Q: The target is a HypC/HybG/HupF family hydrogenase formation chaperone from the Patescibacteria group.

Target sequence: MCLTIPHKIIRLNDQVAIVKTAKQGEKQVSVAALSDLKIGDWVLVNANIAVQKIDAAEAKEINKMLI

Starting antibody Fv, heavy (HC) and light (LC) chains, each numbered sequentially: VH: QVQLVQSGAEVKKPGSSVKVSCKASGGTPTFYEDGWVRQAPGQGLEWVGSVIVPLGLTNYARKFQGRVTITADKSSNIAYMELTSLRFEDTAVYYCARDSYKADDDDDDDDLEREQVWGQGTTVTVSS VL: QSALTQPPSASGSPGQSVTISCTGTYNNIGYFNSVSWYQQHAGKVPKLMIFETNKRRSGVPDRFSGSKSGNTASLTVSGLQAEDEADYYCSSYDVAHSEDVFGGGTKLTVL

Co-folded model of the target and the binder:
């Protein structure tokens, strides 16, 4: 089992993104399973794979809960 | 510290259903995943599915798709796994496990600590 | 049949090192996939030892280490001790099927 938590896209190239969380540094993830992503979008990440886009309001609420 | 306590053993007939509960006590994280893993007698671990709380997002292993429903009640801090159309091969110990993060107690460290807790298991026996 | 292939058994003498392999495909042990390792003593619940391929969970001795090369992950147990005798399972996320998968397990015997 691998925890999925919200990450914000800060850079996006081809099928790879650089993402970050509220508490952790940047990391590289695959976004090949998703479409229509842009910088500033939020995704749930299973280890190093983005699995679901979530809206910013929902991501903001989750990040308040994590802090 | 979080503890997961599961409902008691069940004996079921083929074709029936079972609903296993998993109650968490101690602290409740704000964002977590409750997963379900089973182990048939003398066999390995097999992932059944999971739910991400508070989002309510579920994923099910292909083997169980259409027969399993995983839910969580945030107000009671109880997760459930219901498996329908039971077969003899569904005889197993069913575990719940919670994946979460908690803040490090050191205020100089901003890394999140991975926390994973397992329930004690629930034996489900499918027998005529 | 397990989606991840592990040897069914492994053994070593006290003080030696043993490596347990876990082989998958691009979709479950590829460049972006991470691997977890679980220890299960007889009659006990599983315990997460290694997550994100090479990170030890808090309280896990540093004689346990994980790595990945190509489509194969490895758990190495060095300085074997009697209490290391257990079943070991690898796990990863299968991107093609949106599911977690386990290896078939490896029974580690300390001789």
């Amino acid at each position: 089992m691998c925890l999925t938590i919200p990450h914000k896209i800060i850079r996006l190239n081809d099928q790879v993104a650089i993402v970050k969380t509220a508490k952790q540094g940047e990391k590289q993830v695959s976004v090949a399973a998703l479409s229509d992503l842009k910088i500033g979008d939020w995704v749930l990440v299973n280890a190093n794979i983005a699995v679901q886009k979530i809206d910013a309001a929902e991501a903001k609420e989750i990040n308040k809960m994590l802090i | 510290q979080v503890q997961l306590v599961q409902s008691g053993a069940e004996v079921k007939k083929p074709g029936s259903s079972v609903k296993v509960s998993c109650k968490a006590s101690g602290g409740t994280p704000t964002f977590y995943e409750d997963g379900w893993v089973r182990q048939a007698p003398g066999q390995g671990l097999e992932w059944v599915g999971s739910v991400i709380v508070p989002l309510g997002l579920t994923n099910y292993a292909r083997k169980f798709q259409g027969r399993v429903t995983i839910t969580a009640d945030k107000s009671s801090n109880i997760a459930y796994m219901e498996l329908t159309s039971l077969r003899f091969e569904d005889t197993a110990v069913y575990y719940c496990a919670r994946d979460s993060y908690k803040a490090d107690d050191d205020d100089d460290d901003d890394d999140l600590e991975r926390e994973q807790v397992w329930g004690q298991g629930t034996t489900v026996t499918v027998s005529s | 049949q397990s989606a991840l292939t592990q040897p069914p058994s492994a053994s070593g003498s006290p003080g030696q090192s043993v490596t347990i392999s876990c082989t998958g495909t691009y979709n479950n042990i590829g460049y972006f996939n991470s691997v977890s390792w679980y220890q299960q003593h007889a009659g006990k619940v599983p315990k997460l030892m290694i997550f994100e391929t090479n990170k030890r969970r808090s309280g896990v001795p540093d004689r346990f280490s994980g790595s990945k090369s190509g489509n194969t992950a490895s758990l190495t147990v060095s300085g074997l001790q009697a209490e290391d005798e257990a079943d070991y399972y690898c796990s990863s996320y299968d991107v093609a099927h949106s599911e977690d998968v386990f290896g078939g397990g490896t029974k580690l015997t300390v001789l």

A: The structures here are modelled rather than measured, so every effect on binding is a prediction.

Q: Up, down or flat: how do HC F31L and D99L with LC F32L and S36T affect predicted binding?

A: Down. HC F31 lies against target L3 through P6, I62 and L66, and HC D99 against L3. LC F32 covers target V16, Q28 through S30 and N48, while LC S36 grazes M1. The candidate has no reliable pose. Shrinking two well-used rings may cost packing, but no replacement is isolated.

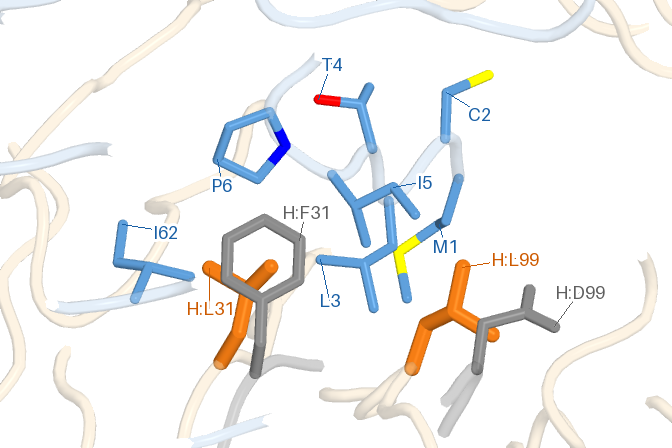
HC F31L and D99L near target M1 through P6 and I62, with old side chains gray, new ones orange and target residues blue. In every panel, a dashed line is a polar contact in that particular model; a bond that most other predictions lack is treated as absent in the text.

Q: Do HC D110E and LC Y31L leave predicted binding intact?

A: No, they impair it. The original residues only brush target K23 and Q28, respectively. Such faint contacts do not explain why the placement becomes uncertain.

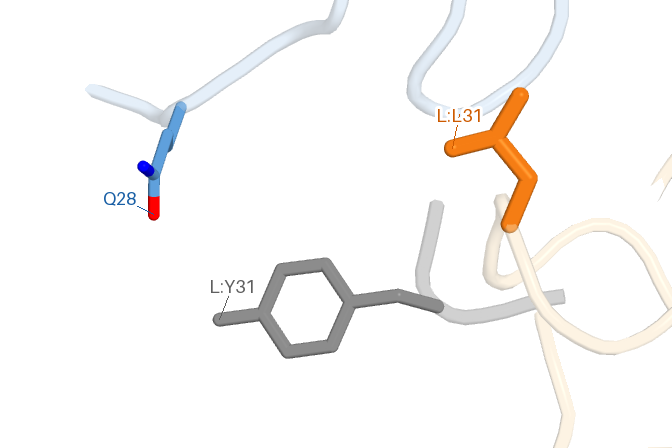
LC Y31L beside target Q28, laid onto the earlier design's pose.

Q: Where does LC F32M stand against the working design, still the starting sequence, in predicted binding?

A: Behind it, without a dependable pose. Flexible methionine presumably fits the surface around target V29, S30 and N48 less well than the rigid ring in this first light-chain loop.

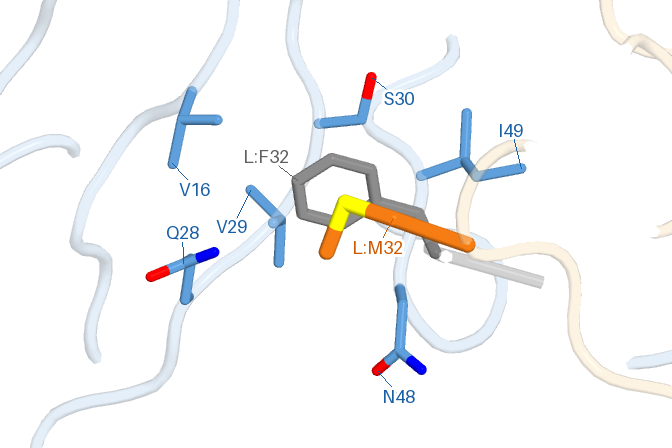
LC F32M among target V16, Q28 through S30, N48 and I49.

Q: Do HC L55W and S100L send predicted binding up, down or neither?

A: Down. HC L55, in CDR-H2, nestles against target L44, E58 and I62, and HC S100 skims L3. Both replacements add bulk, so crowding is plausible, though the model is too uncertain to show it.

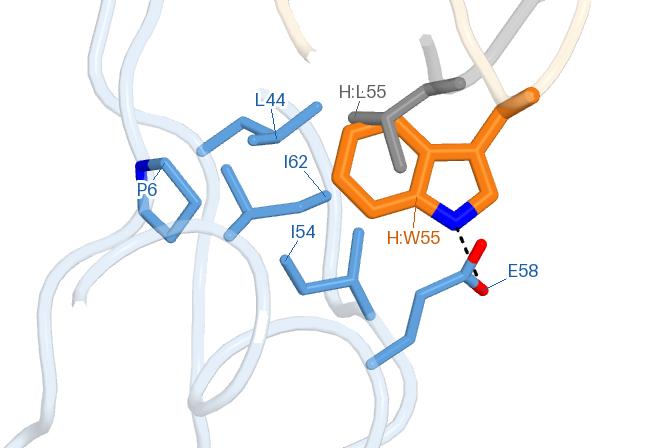
HC L55W near target P6, L44, I54, E58 and I62.

Q: Does predicted binding survive HC L55F with LC F32Y?

A: No, it weakens. One puts a ring where leucine meets target L44 and I62; the other adds a hydroxyl to the ring by target S30 and N48. With no trustworthy pose, either could be responsible.

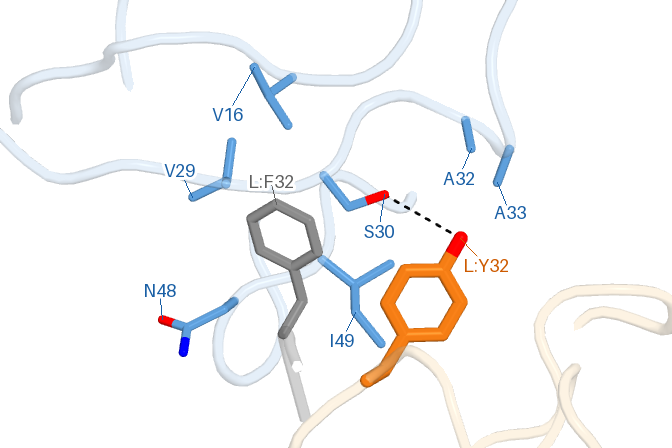
LC F32Y near target V16, V29, S30, N48 and I49.

Q: Where do the predictions place HC F31Y with LC F32N?

A: Behind the working design. The HC ring by target L3 and I62 gains a hydroxyl, while the LC ring by V29 and N48 becomes a small polar amide. No clear pose emerges to separate their effects.

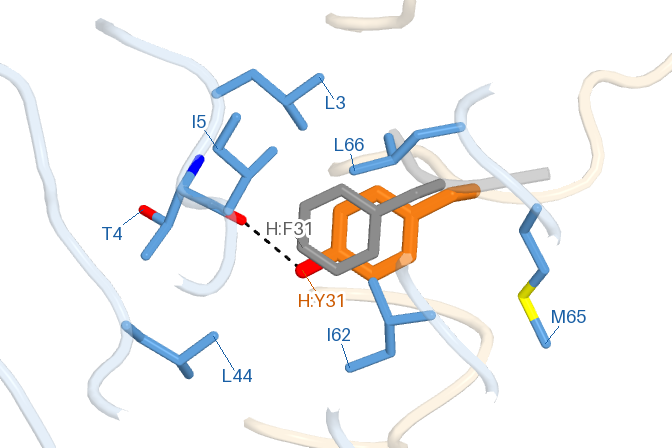
HC F31Y near target L3 through I5, L44, I62, M65 and L66.

Q: Up, down or flat in the predictions for HC L55K and D99T with LC S34T and S36P?

A: Down, with uncertain placement. The HC replacements alter contacts with target L44, I62 and L3; the LC serines only graze the regions around N48 and M1. A charge beside hydrophobic residues, or proline's backbone constraint, might be costly.

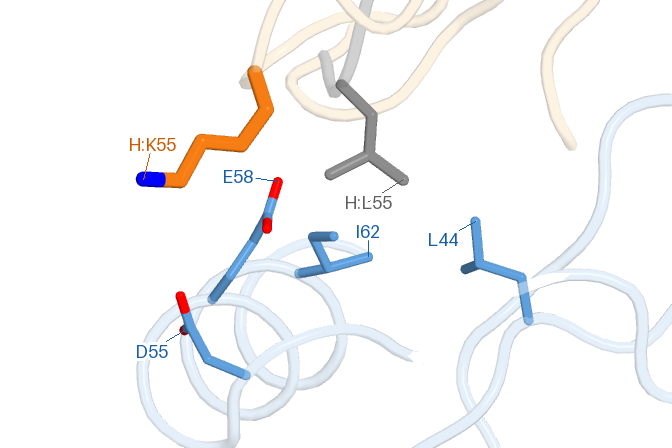
HC L55K near target L44, D55, E58 and I62.

Q: Do HC E33S and R114K with LC F32I and S34T preserve predicted binding?

A: Yes, it is essentially untouched. HC S33 now meets target L3, and LC T34 gains a backbone hydrogen bond with A47. However, HC K114 loses arginine's bond to the target M1 backbone, and LC I32 gives up V16 and Q28. Gains and losses seem to cancel, and the starting design stays.

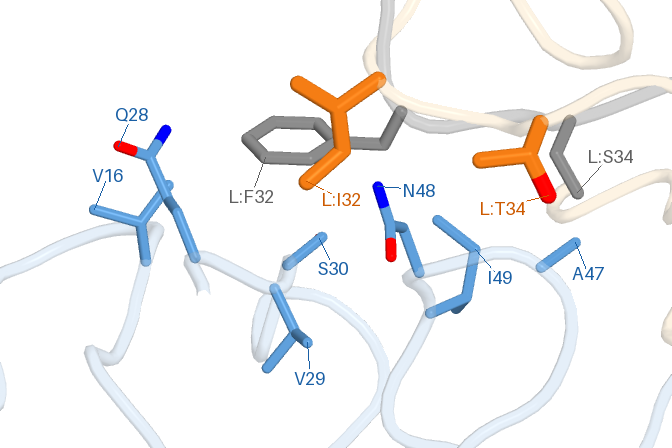
LC F32I and S34T near target V16, Q28 through S30 and A47 through I49.

Q: How does a candidate with HC T30D, L57V and D110S plus LC Y31F rank in predicted binding?

A: Behind the working design, and poorly defined. HC T30 touches target M65 and hydrogen-bonds to its backbone, whereas the other three make only glancing contacts. Aspartate lacks threonine's donor hydroxyl, one possible cause.

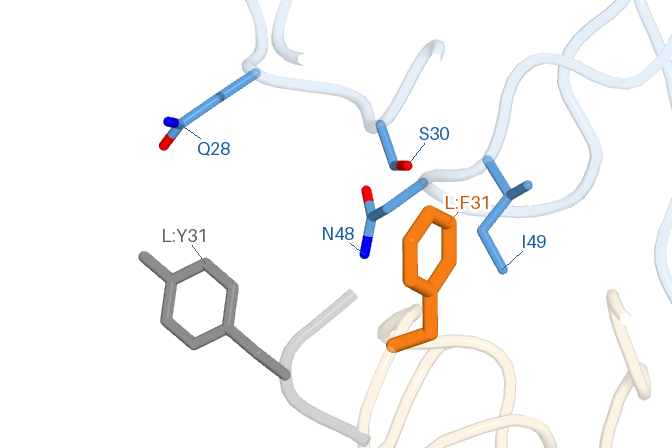
LC Y31F near target Q28, S30, N48 and I49, laid onto the earlier design's pose.

Q: Which way does LC Y93L move predicted binding?

A: Down. This CDR-L3 tyrosine rests on target N46 and V51. The leucine candidate finds no convincing pose, suggesting that the ring's reach or polar tip matters.

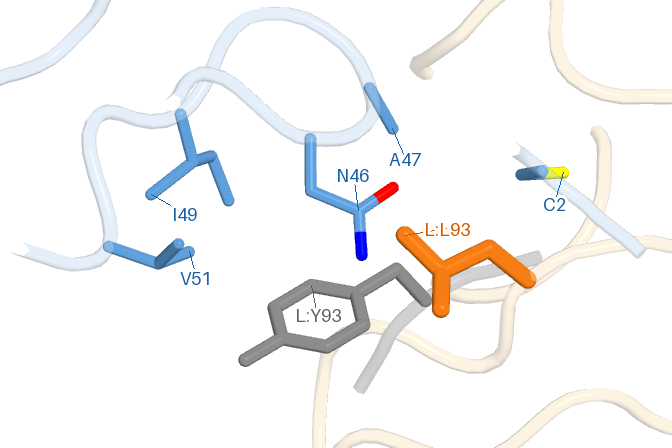
LC Y93L near target C2, N46, A47, I49 and V51.

Q: Does HC F31Y alone leave predicted binding intact?

A: Yes, and it improves it. The CDR-H1 ring keeps target L3, I5, I62 and L66, trades P6 for M65, and gains a hydrogen bond to the T4 backbone. Tyrosine appears to suit a hydrophobic patch with an exposed backbone partner, even though HC L55 loses target L44. This becomes the working design, and it points to LC F32N as the earlier pairing's problem.

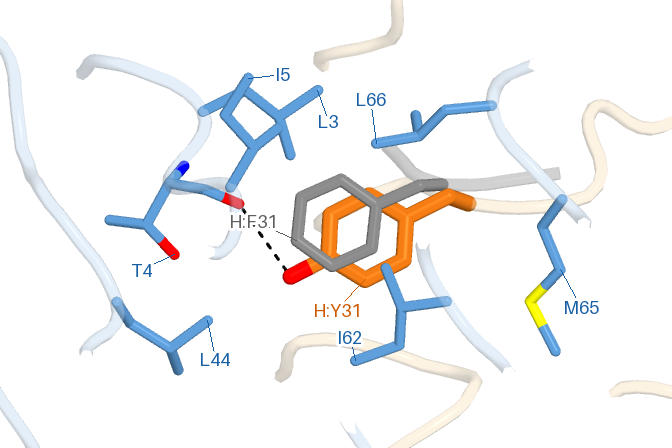
HC F31Y near target L3 through I5, L44, I62, M65 and L66.

Q: Where do HC Y31R and R114K stand in predicted binding?

A: Far behind the working design, with no credible pose. They replace the side chains bonded to the target T4 and M1 backbones. HC R114K appears in an earlier level candidate, so I suspect mainly the charge replacing the ring among hydrophobic residues.

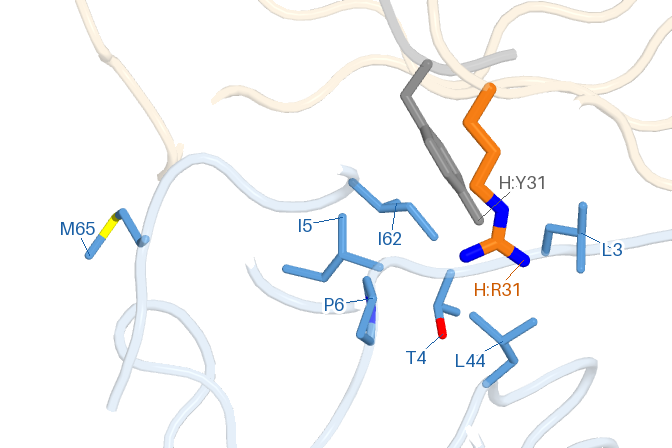
HC Y31R near target L3 through P6, L44, I62 and M65.

Q: Up, down or flat: what is predicted for HC D99W?

A: Flat. In the working design, this CDR-H3 aspartate only skims target M1 through L3. Tryptophan lies against M1 and bonds to its backbone, but HC R114 loses its own bond there. That looks like an even exchange, and it is not kept.

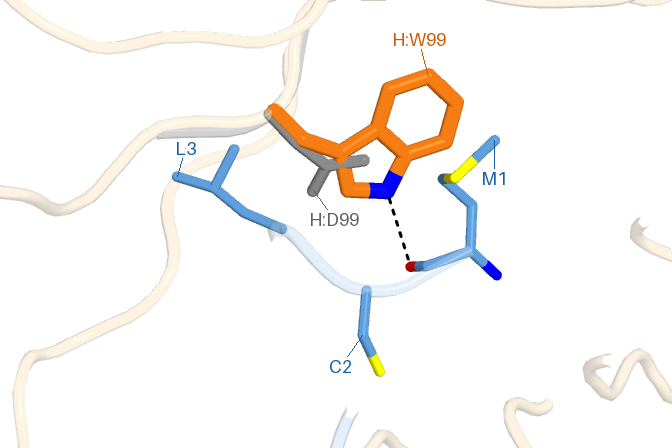
HC D99W beside target M1, C2 and L3.

Q: Does predicted binding hold with HC E33Q and P54K plus LC Y31R and S34T?

A: Yes, and it improves greatly. HC P54 touches only target M65, whereas lysine reaches I62 too and forms a salt bridge with E61, pairing hydrocarbon contact with complementary charge. Neutral HC Q33 settles against target L3, and HC Y101 gains a bond to that residue's backbone. LC R31 and T34 touch the target only lightly. HC T30 loses its hydrogen bond, and LC F32 loses target Q28 and V29. All four enter the working design, with none individually credited.

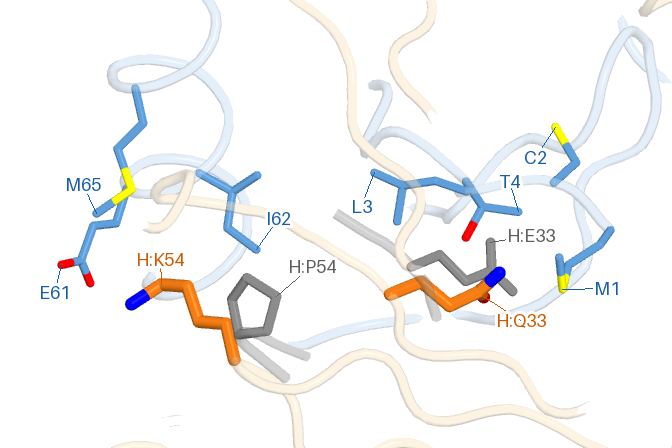
HC P54K and E33Q near target M1 through T4, E61, I62 and M65.

Q: Where does the modelling put HC Y31F, Y32F, L57D and S100D?

A: Far behind the working design, without a settled pose. HC Y31F removes the hydroxyl that can bond to target T4. HC L57D puts a charge where leucine meets target Q52, and the other two lie near hydrophobic L3. The lost bond and added acids may both hurt.

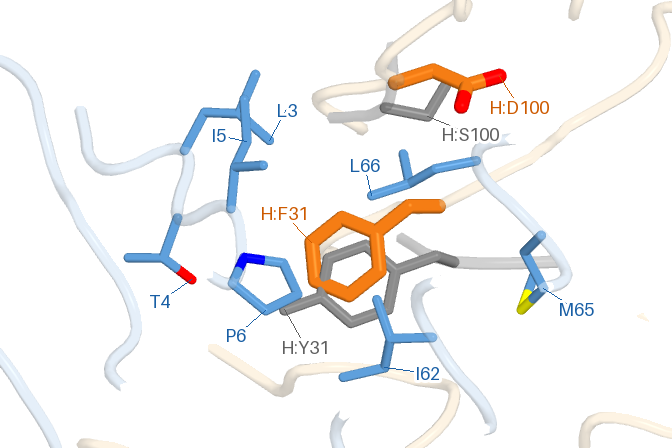
HC Y31F and S100D near target L3 through P6, I62, M65 and L66.

Q: Is predicted binding up, down or flat with LC N33S?

A: Down. The asparagine's backbone bonds to target N48, while serine only brushes I49. LC F32 picks up a bond to N48, but HC I52 and Y101 lose contacts with target L3, and HC R114 with C2. The interface seems to shift unfavorably.

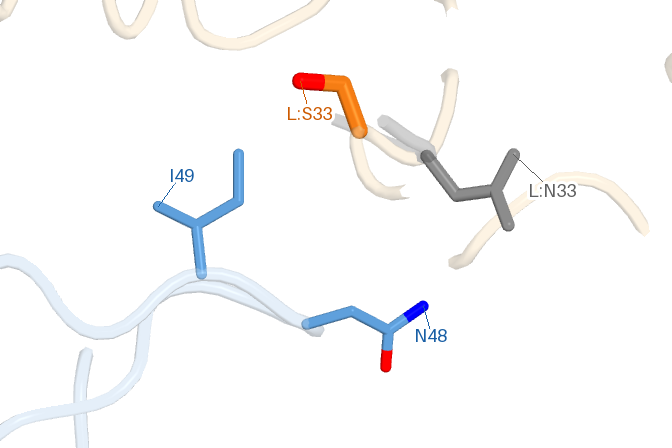
LC N33S beside target N48 and I49.

Q: Do LC F32V and N33S together keep predicted binding intact?

A: Yes, and they improve it. Valine retains only target I49 from the ring's contacts with S30, N48 and I49. Serine now hydrogen-bonds to both the backbone and side chain of target N48, and LC R31 bonds to S30 and N48. Since serine alone hurts, the smaller neighbor probably lets the loop reseat, though valine alone is untested. Both join the working design.

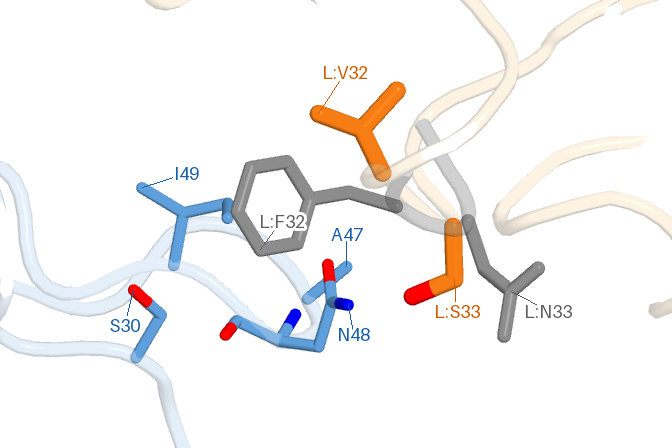
LC F32V and N33S near target S30 and A47 through I49.

Q: Where do HC Y31F and Y32N with LC S33R and Y93K stand in predicted binding?

A: Far behind the working design, with no reliable placement. The HC replacements remove the hydroxyl by target T4 and a ring grazing L3. The LC ones put long, charged side chains at the target N48 network and V51. Any of these could contribute.

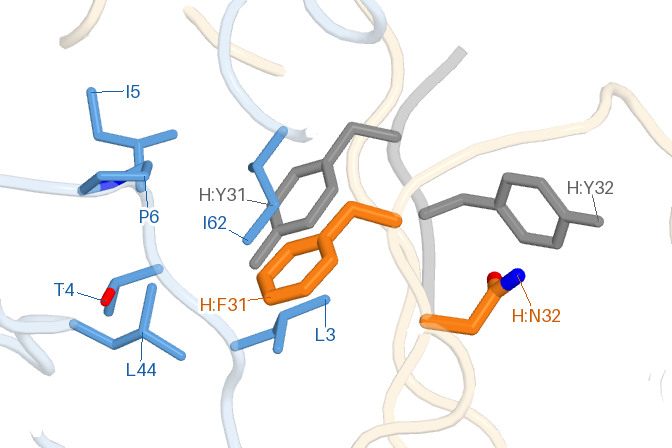
HC Y31F and Y32N near target L3 through P6, L44 and I62.

Q: Which design is best overall?

A: The one carrying HC F31Y, E33Q and P54K with LC Y31R, F32V, N33S and S34T. It is predicted to bind far better than the start, with a confidently modelled interface.

Its sequence: VH: QVQLVQSGAEVKKPGSSVKVSCKASGGTPTYYQDGWVRQAPGQGLEWVGSVIVKLGLTNYARKFQGRVTITADKSSNIAYMELTSLRFEDTAVYYCARDSYKADDDDDDDDLEREQVWGQGTTVTVSS VL: QSALTQPPSASGSPGQSVTISCTGTYNNIGRVSTVSWYQQHAGKVPKLMIFETNKRRSGVPDRFSGSKSGNTASLTVSGLQAEDEADYYCSSYDVAHSEDVFGGGTKLTVL

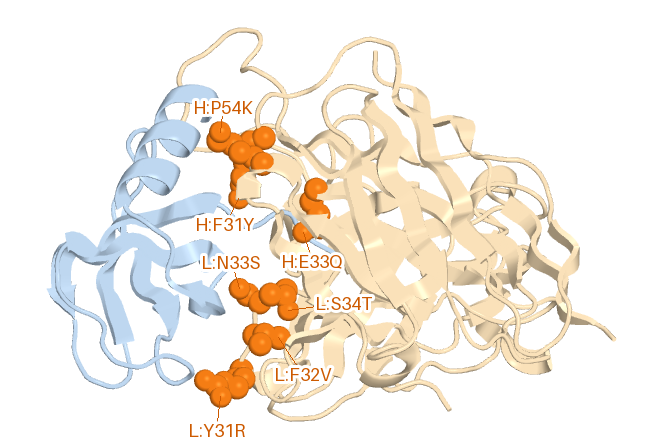
The whole final complex, with the target pale blue, the binder pale orange and side chains that differ from the start as orange spheres.

Q: What does this target want from a binder?

A: The predictions favor hydrophobic cover for the target's N-terminal residues plus hydrogen bonds to their backbone. HC Y31 supplies both, touching L3 and I62 and bonding to T4. HC D99 and Y101 bond to target L3, and HC R114 to M1, which sits against HC framework residues V37, W47 and W118.

Along the target's E58 to M65 helix, the favored design has HC K54 opposite E61 and a moderately sized hydrophobic residue at HC 55. Around target N48 and I49, it pairs compact LC V32 with hydrogen-bonding S33, flanked by R31 and T34, while LC Y93 covers V51.

The predictions disfavor leucine at LC 93, methionine at LC 32, and serine at LC 33 while F32 remains. On weaker evidence from combined replacements, they also discourage rings or charge at HC 55 and losing the ring or hydroxyl of HC Y31.